# Designing a nanobody against a P-II nitrogen regulator

The nanobody covers a mostly helical surface of a P-II family nitrogen regulator from Spirochaetota, where hydrophobic side chains lie among acidic ones. Every structure here is modelled, and every gain, loss or tie is a computed estimate rather than a measurement.

Target sequence: MWKKIEAIIRPYKIQKIITELEKLNVFFYLEDSKGFGKRLSPLSLYQSEKAPVIETLPRTKITILCPDAQVEPIVSIILEDGNTGIVGDGKIFIQTIEKIIDIYKQEING

Starting nanobody: DVQLQESGGGLVQAGGSLRLSCAASGSILSFKMIGWWRQAPGKEREFVARIFKNTSIYLADSVKGRFTISIDSAENTLALQMNRLKPEDTAVYYCFALYKSLYWGQGTQVTVSS

Modelled complex:
């Protein structure tokens, strides 16, 4: 059974994660994204009456396609290598894939 | 190349205990991750437990509180202590390691009779 793992992580953590994922010989790809939190810095309230606008933060989304047996090693890599201990380290989403079709080969991977 | 060999499986009554061992040909302390999967008949493999960078332990919710995972660095072995076994724990148990690639052993059968 095939799984899709999507992880939203800090951009500067991506190189270490990719290095470990290459050892697993899995297909993955990267997308730039932007995220935002609902948190405002208390210090921004000491400025003028115009509060700072909440800004989006750059994030990297990595999408991995793997057999179910590889899910736990992959999740463990992302959890350990993507963690700073600071709020905003990201999220991991895991979904079952019903079917994968290779466009070039026109075959179902399964 | 890393070779992994499991041992310690067998037949046990529900409520009983077993200790699985996994011997590795390379230094376990150099692995990024080492742990256990299991596969019940007609089911997919499921994660059981792992040690990451020889210090961070994680156990699946289904075994937490009943199973303990550890490394014996002197013997260069990984152990899985399985207590209060249930029929649902019946499976082939596989040792796995992440180093230069992902390696796993051939498995050891654990059968828990009701």
């Amino acid at each position: 059974m095939w799984k899709k793992i999507e992880a939203i992580i800090r951009p500067y953590k991506i190189q270490k994660i990719i290095t470990e994922l290459e050892k697993l010989n899995v297909f993955f790809y990267l997308e730039d994204s932007k995220g935002f939190g609902k948190r405002l810095s208390p210090l921004s309230l000491y400025q003028s009456e115009k509060a700072p606008v909440i800004e989006t933060l750059p994030r990297t989304k990595i999408t991995i396609l793997c057999p179910d047996a590889q899910v736990e090693p992959i999740v463990s890599i992302i959890l350990e290598d993507g963690n700073t201990g600071i709020v905003g380290d990201g999220k991991i989403f895991i979904q079952t894939i019903e079917k994968i079709i290779d466009i070039y080969k026109q075959e179902i991977n399964g | 190349d890393v070779q992994l060999q499991e041992s310690g499986g067998g037949l046990v009554q529900a409520g009983g205990s077993l200790r699985l061992s996994c011997a590795a040909s390379g230094s376990i302390l150099s692995f990024k991750m080492i742990g256990w999967w299991r596969q019940a008949p007609g089911k997919e493999r499921e994660f059981v437990a792992r040690i990451f960078k020889n210090t961070s332990i994680y156990l699946a919710d289904s075994v937490k509180g009943r199973f303990t995972i550890s490394i014996d660095s002197a013997e260069n072995t990984l152990a899985l202590q399985m207590n209060r076994l249930k029929p649902e724990d019946t499976a082939v148990y596989y040792c796995f390691a992440l180093y230069k690639s992902l390696y796993w052993g051939q498995g050891t059968q654990v059968t828990v009779s009701s």

The covered surface includes target E20, K23 and L24, and the stretch from D68 to D81. Numbering is sequential along each chain, not an antibody scheme. Every substitution is in the binder, and each variant is built on and compared with the incumbent, the best design so far.

## 1. L98E

L98, in CDR3, rests against target L24 and I77. Glutamate here is predicted to impair binding. The model cannot settle on a placement, probably because a charge suits these hydrophobic neighbours poorly. The starting design stays the incumbent.

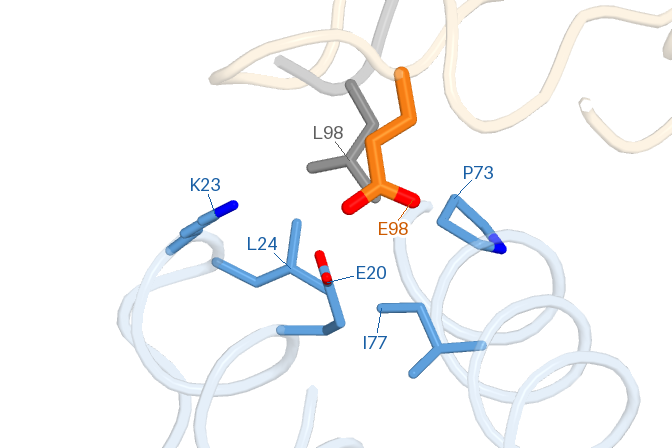
L98E near target L24 and I77, with the old side chain gray, the new one orange and target residues blue. Only one of the repeated predictions is pictured each time, with dashes for its possible hydrogen bonds; only those that persist from model to model count as bonds in the text.

## 2. F52V+K53Y

In CDR2, F52 lies across target S76, I77 and E80, while K53 sits near the like-charged target K16. The pair is less likely to bind, by the model, and is dropped. No reliable complex emerges. Losing the ring may outweigh any relief from repulsion, though neither substitution is isolated.

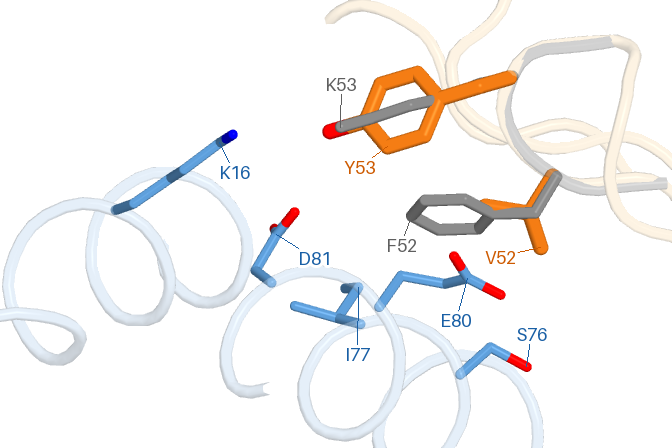
F52V+K53Y beside target K16, S76, I77 and E80.

## 3. R50N

R50, in CDR2, hydrogen-bonds to target S76 and forms a salt bridge with target E80. Asparagine is predicted to impair binding, so arginine stays. The docking becomes uncertain, plausibly because a short, neutral amide supplies neither the reach nor the charge.

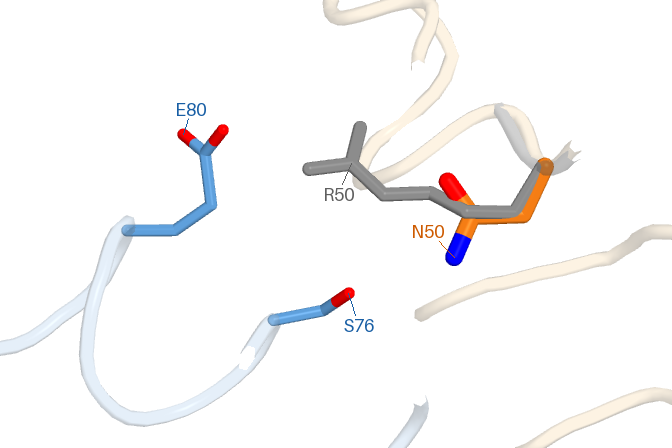
R50N beside target S76 and E80.

## 4. M33I+L98P+S101N+L102M

M33, in CDR1, contacts target P73 and S76. In CDR3, L98 meets target L24 and I77, S101 grazes target K23, and L102 touches target L24 and P73. By the model, this variant is less likely to bind, and it is discarded. Its position is unresolved. Proline could distort CDR3, but the cause cannot be assigned.

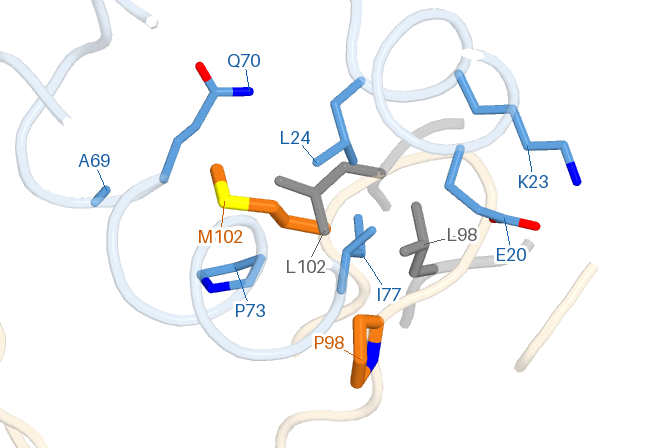
L98P and L102M near target L24, P73 and I77.

## 5. M33L

This variant changes only M33, which leans on target P73 and S76. Leucine is predicted to impair binding and is not kept. No dependable arrangement is found, which suggests that methionine's flexible, unbranched shape matters beyond its hydrophobicity.

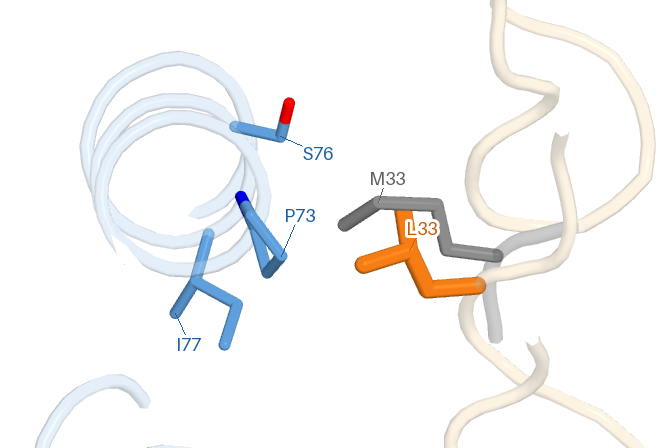
M33L beside target P73 and S76.

## 6. L98M

Methionine replaces the leucine lying against target L24 and I77. The model makes binding less likely, and L98 remains. The binder has no well-defined placement, so hydrophobicity alone seems insufficient here, and a branched shape may fit better.

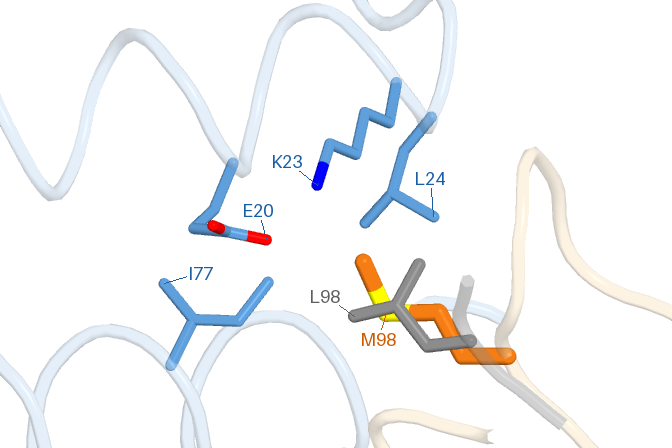
L98M beside target L24 and I77.

## 7. S101E+L102Q

S101 only brushes target K23, and L102 lies against target L24 and P73. Together the substitutions are predicted to improve binding, and this variant becomes the incumbent.

Q102 stays against target L24 and hydrogen-bonds to the backbone of target K23 and L24, which a leucine side chain cannot do. E101 remains marginal, although its charge complements target K23. The new bonds are the likelier explanation, but neither substitution is tested alone.

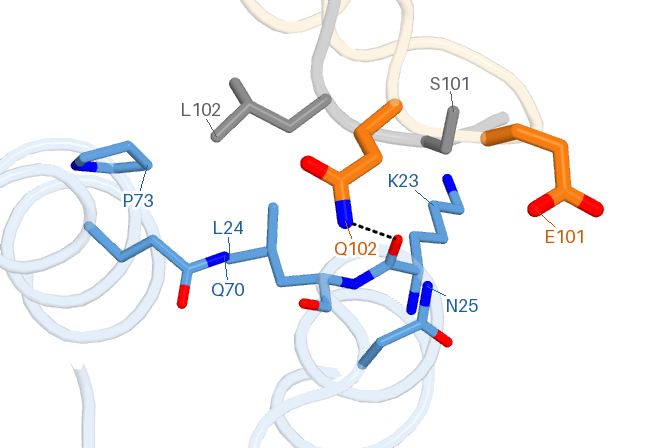
S101E+L102Q near target K23, L24 and P73.

## 8. R50Y+F52G

In the incumbent, R50 forms a salt bridge with target E72 and a hydrogen bond with target S76. F52 covers target S76, I77 and E80. This pair is predicted to impair binding severely and is rejected. No convincing complex forms, presumably because CDR2 gives up both its E72 salt bridge and a broad contact surface.

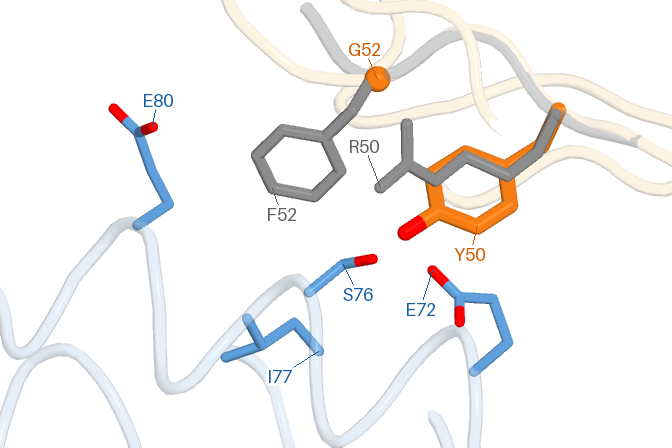
R50Y+F52G near target E72, S76, I77 and E80.

## 9. F52S

Here F52 alone changes, exchanging its ring over target S76, I77 and E80 for serine. The variant is far less likely to bind, by the model, so F52 stays. Docking is unreliable. A small polar side chain probably leaves this stretch of helix uncovered.

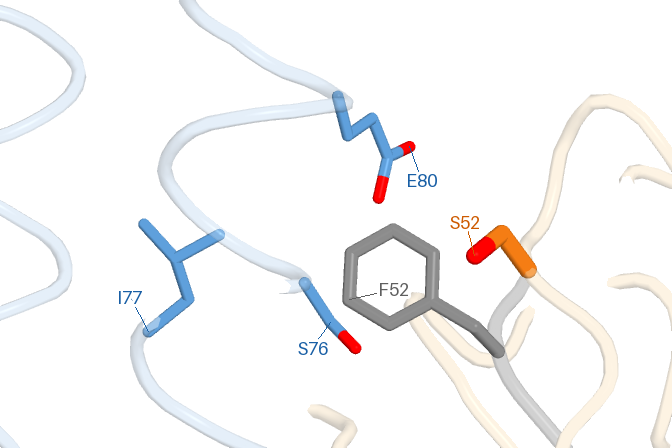
F52S beside target S76, I77 and E80.

## 10. F52L+Y58V+F96I+Y99T

F52 spans target S76, I77 and E80, Y58 touches target E72, F96 meets target P73, and Y99 makes a backbone hydrogen bond with target K23. Replacing these aromatics is predicted to impair binding, and the incumbent stands.

L52 keeps only target S76, I96 has no stable contact, and V58 and T99 merely graze target E72 and E20, respectively. Binder R50 loses its bond to target S76, and Q102 its bond to target L24. New contacts from binder K32 to target E80 and binder W37 to target E72 apparently cannot compensate for the thinner packing.

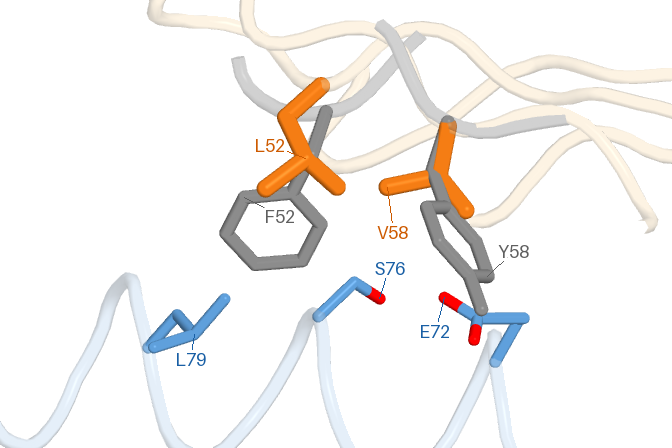
F52L and Y58V near target E72, S76 and L79.

## 11. K32Y+R50L+F52I+K53E

K32, in CDR1, forms salt bridges with target E20 and D81. R50 bonds to target E72 and S76, F52 covers target S76, I77 and E80, and K53 has no lasting contact. By the model, the combination is less likely to bind, and it is set aside.

The binder docks differently: Y32 meets target R10 and I86, I52 contacts target P42, and E53 pairs with target R10. Removing positive charges and adding a negative one plausibly disfavors the original acidic site.

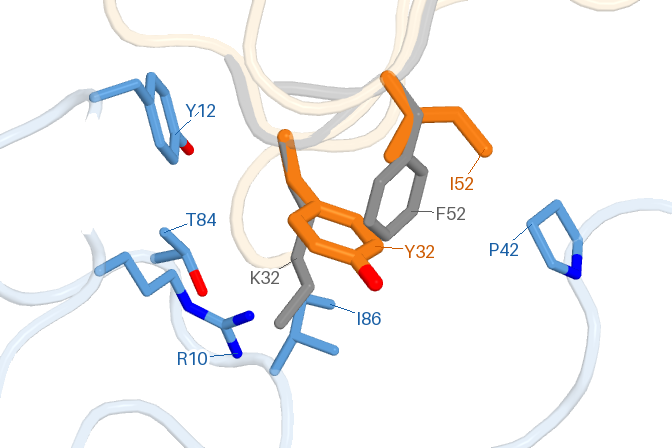
K32Y and F52I with target R10, P42 and I86.

## 12. R50V+F52P+K53P+F96L

R50 engages target E72 and S76, F52 lies over target S76, I77 and E80, K53 is largely free, and F96 touches target P73. These substitutions are predicted to impair binding greatly, and none is kept. The complex is poorly defined. Adjacent prolines may reshape CDR2, on top of the lost charge and rings.

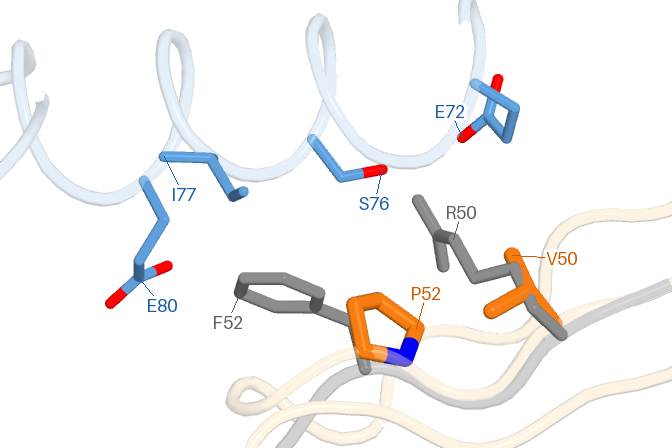
R50V and F52P near target E72, S76, I77 and E80.

## 13. L98A

In the incumbent, L98 sits against target K23 and I77. With alanine, the model finds binding much less likely, so leucine is retained. No trustworthy placement appears. A methyl group is probably too short to fill the space between these residues.

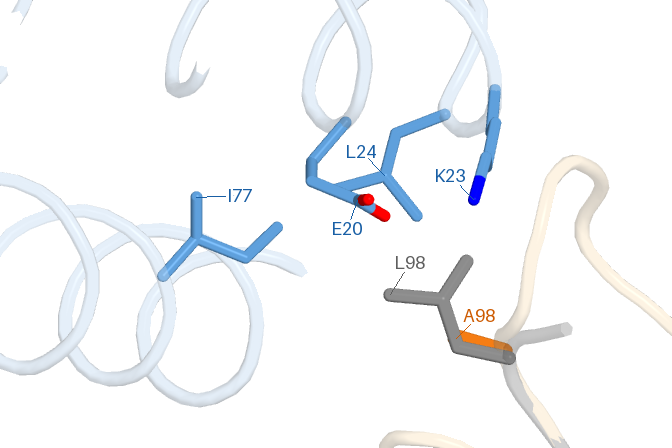
L98A beside target K23, L24 and I77.

## 14. R50L+F52M

Aliphatic side chains replace R50, the partner of target E72 and S76, and F52, which covers target S76, I77 and E80. The pair is predicted to impair binding sharply and is discarded. The model cannot position it with any certainty. Hydrophobic bulk seems a poor stand-in for arginine's polar bonds and phenylalanine's flat face.

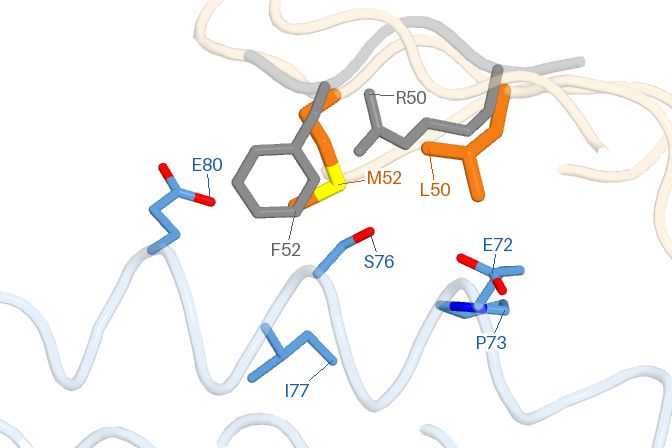
R50L+F52M near target E72, S76, I77 and E80.

## 15. K32Y+F96I+K100R+E101I

K32 pairs with target E20 and D81, F96 contacts target P73, and K100 and E101 skim target K23. This variant is far less likely to bind, by the model, and the incumbent holds. Its docking is unresolved. Losing the charge at 32 is a plausible cause, though the other substitutions may contribute.

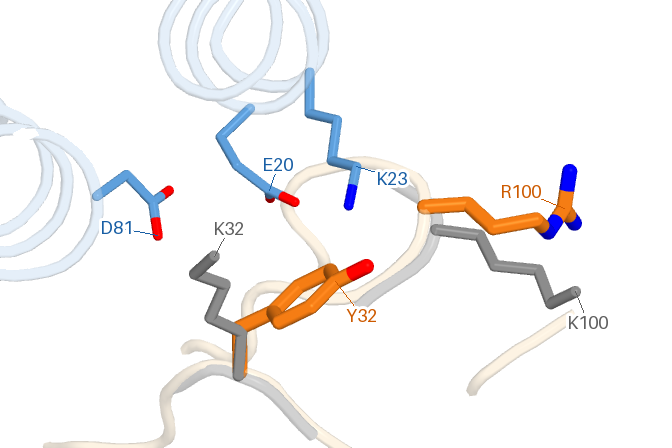
K32Y and K100R near target E20, K23 and D81.

## 16. Y58R

Y58, in CDR2, rests against target E72. Arginine is predicted to improve binding, making this variant the incumbent.

R58 forms a salt bridge with target E72. Binder W37 and M33 also gain contact with target E72 and S76, respectively, although binder E44 approaches the like-charged target D68. This substitution is isolated, and the likely benefit is giving the glutamate a complementary charge.

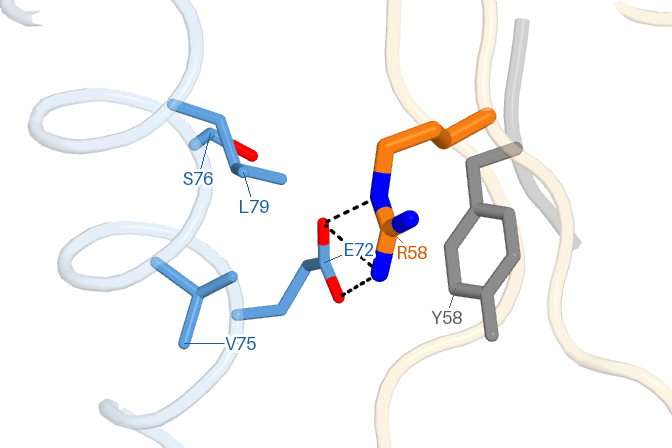
Y58R near target E72, S76 and L79.

## 17. F31M+K32R+K53N+N54A

F31 and N54 have no stable target contacts. K32 pairs with target E20 and D81, and both K32 and K53 lie near target K16. By the model, this variant is more likely to bind, and it takes over as incumbent.

R32 keeps the salt bridges, N53 grazes target E80, and neither shows the close approach to target K16. M31 and A54 remain uninvolved. Binder L98 gains contact with target L24, while R50 lies against target E72 but loses a salt bridge to target E80. Reduced repulsion may explain the gain, but no single substitution can be credited.

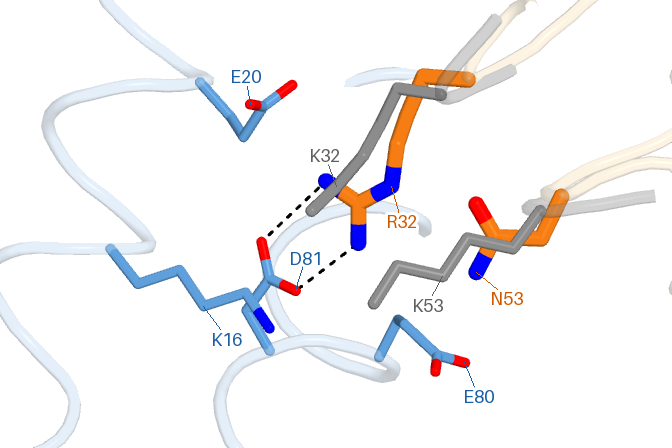
K32R and K53N near target K16, E20, E80 and D81.

## 18. N53D+L98I

N53 lightly touches target E80, and L98 contacts target K23, L24 and I77. The pair is predicted to leave binding about the same, so the incumbent stays.

D53 puts a like charge near target E80. I98 keeps target K23 and L24 but loses I77, while binder Q102 adds a main-chain hydrogen bond with target K23. These effects may offset one another, and isoleucine seems tolerable in this setting.

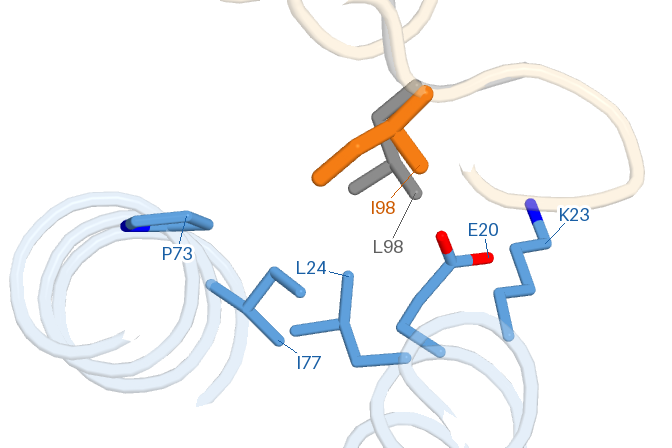
L98I near target K23, L24 and I77.

## 19. F96T+L98V

F96 lies against target P73, and L98 against target K23, L24 and I77. The substitutions are predicted to impair binding substantially and are not carried forward.

T96 makes no lasting contact, V98 no longer reaches target I77, and binder Q102 loses its bond to the backbone of target L24. Shrinking both side chains probably loosens CDR3. Since I98 also misses target I77, that loss alone is an unlikely explanation.

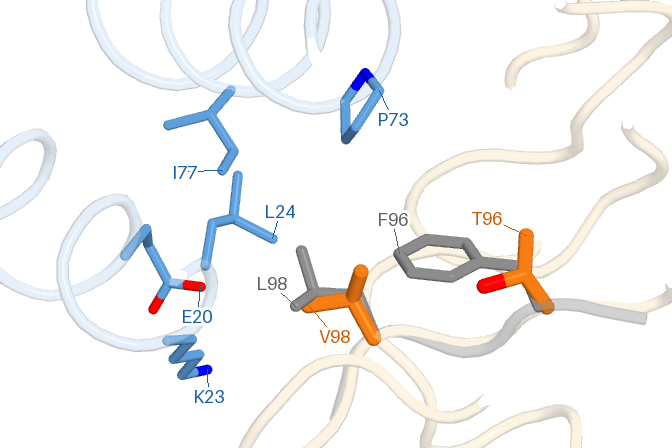
F96T+L98V near target K23, L24, P73 and I77.

## The resulting design

The best design is variant 17, which carries F31M+K32R+K53N+N54A+Y58R+S101E+L102Q. It is far more likely to bind than the starting nanobody, by the model, and its interface is predicted with confidence.

Final sequence: DVQLQESGGGLVQAGGSLRLSCAASGSILSMRMIGWWRQAPGKEREFVARIFNATSIRLADSVKGRFTISIDSAENTLALQMNRLKPEDTAVYYCFALYKEQYWGQGTQVTVSS

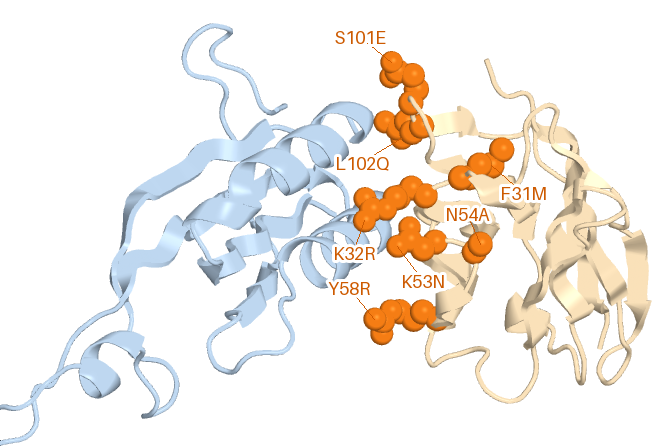
The final complex, with the target pale blue, the binder pale orange and side chains differing from the start as orange spheres.

## What this target wants

The predictions favor positive side chains facing the target's acids: binder R32 at target E20 and D81, and binder R50 and R58 at target E72, with R50 also bonding to target S76.

They also favor closely fitted hydrophobic groups. Binder F52 covers target S76, I77 and E80, M33 and F96 meet target P73, and a full-sized branched residue at 98, leucine or possibly isoleucine, sits against target K23 and L24. The untested framework residues W37 and F47 add contacts around target E72. At the edge, glutamine at binder 102 offers hydrogen bonding to the target's backbone.

The predictions argue against shrinking F52, removing the charge of R50, swapping M33 for leucine, or placing alanine, glutamate or methionine at 98. Evidence from combined substitutions alone also cautions against replacing F96, losing the positive charge at 32, or keeping lysines close to target K16.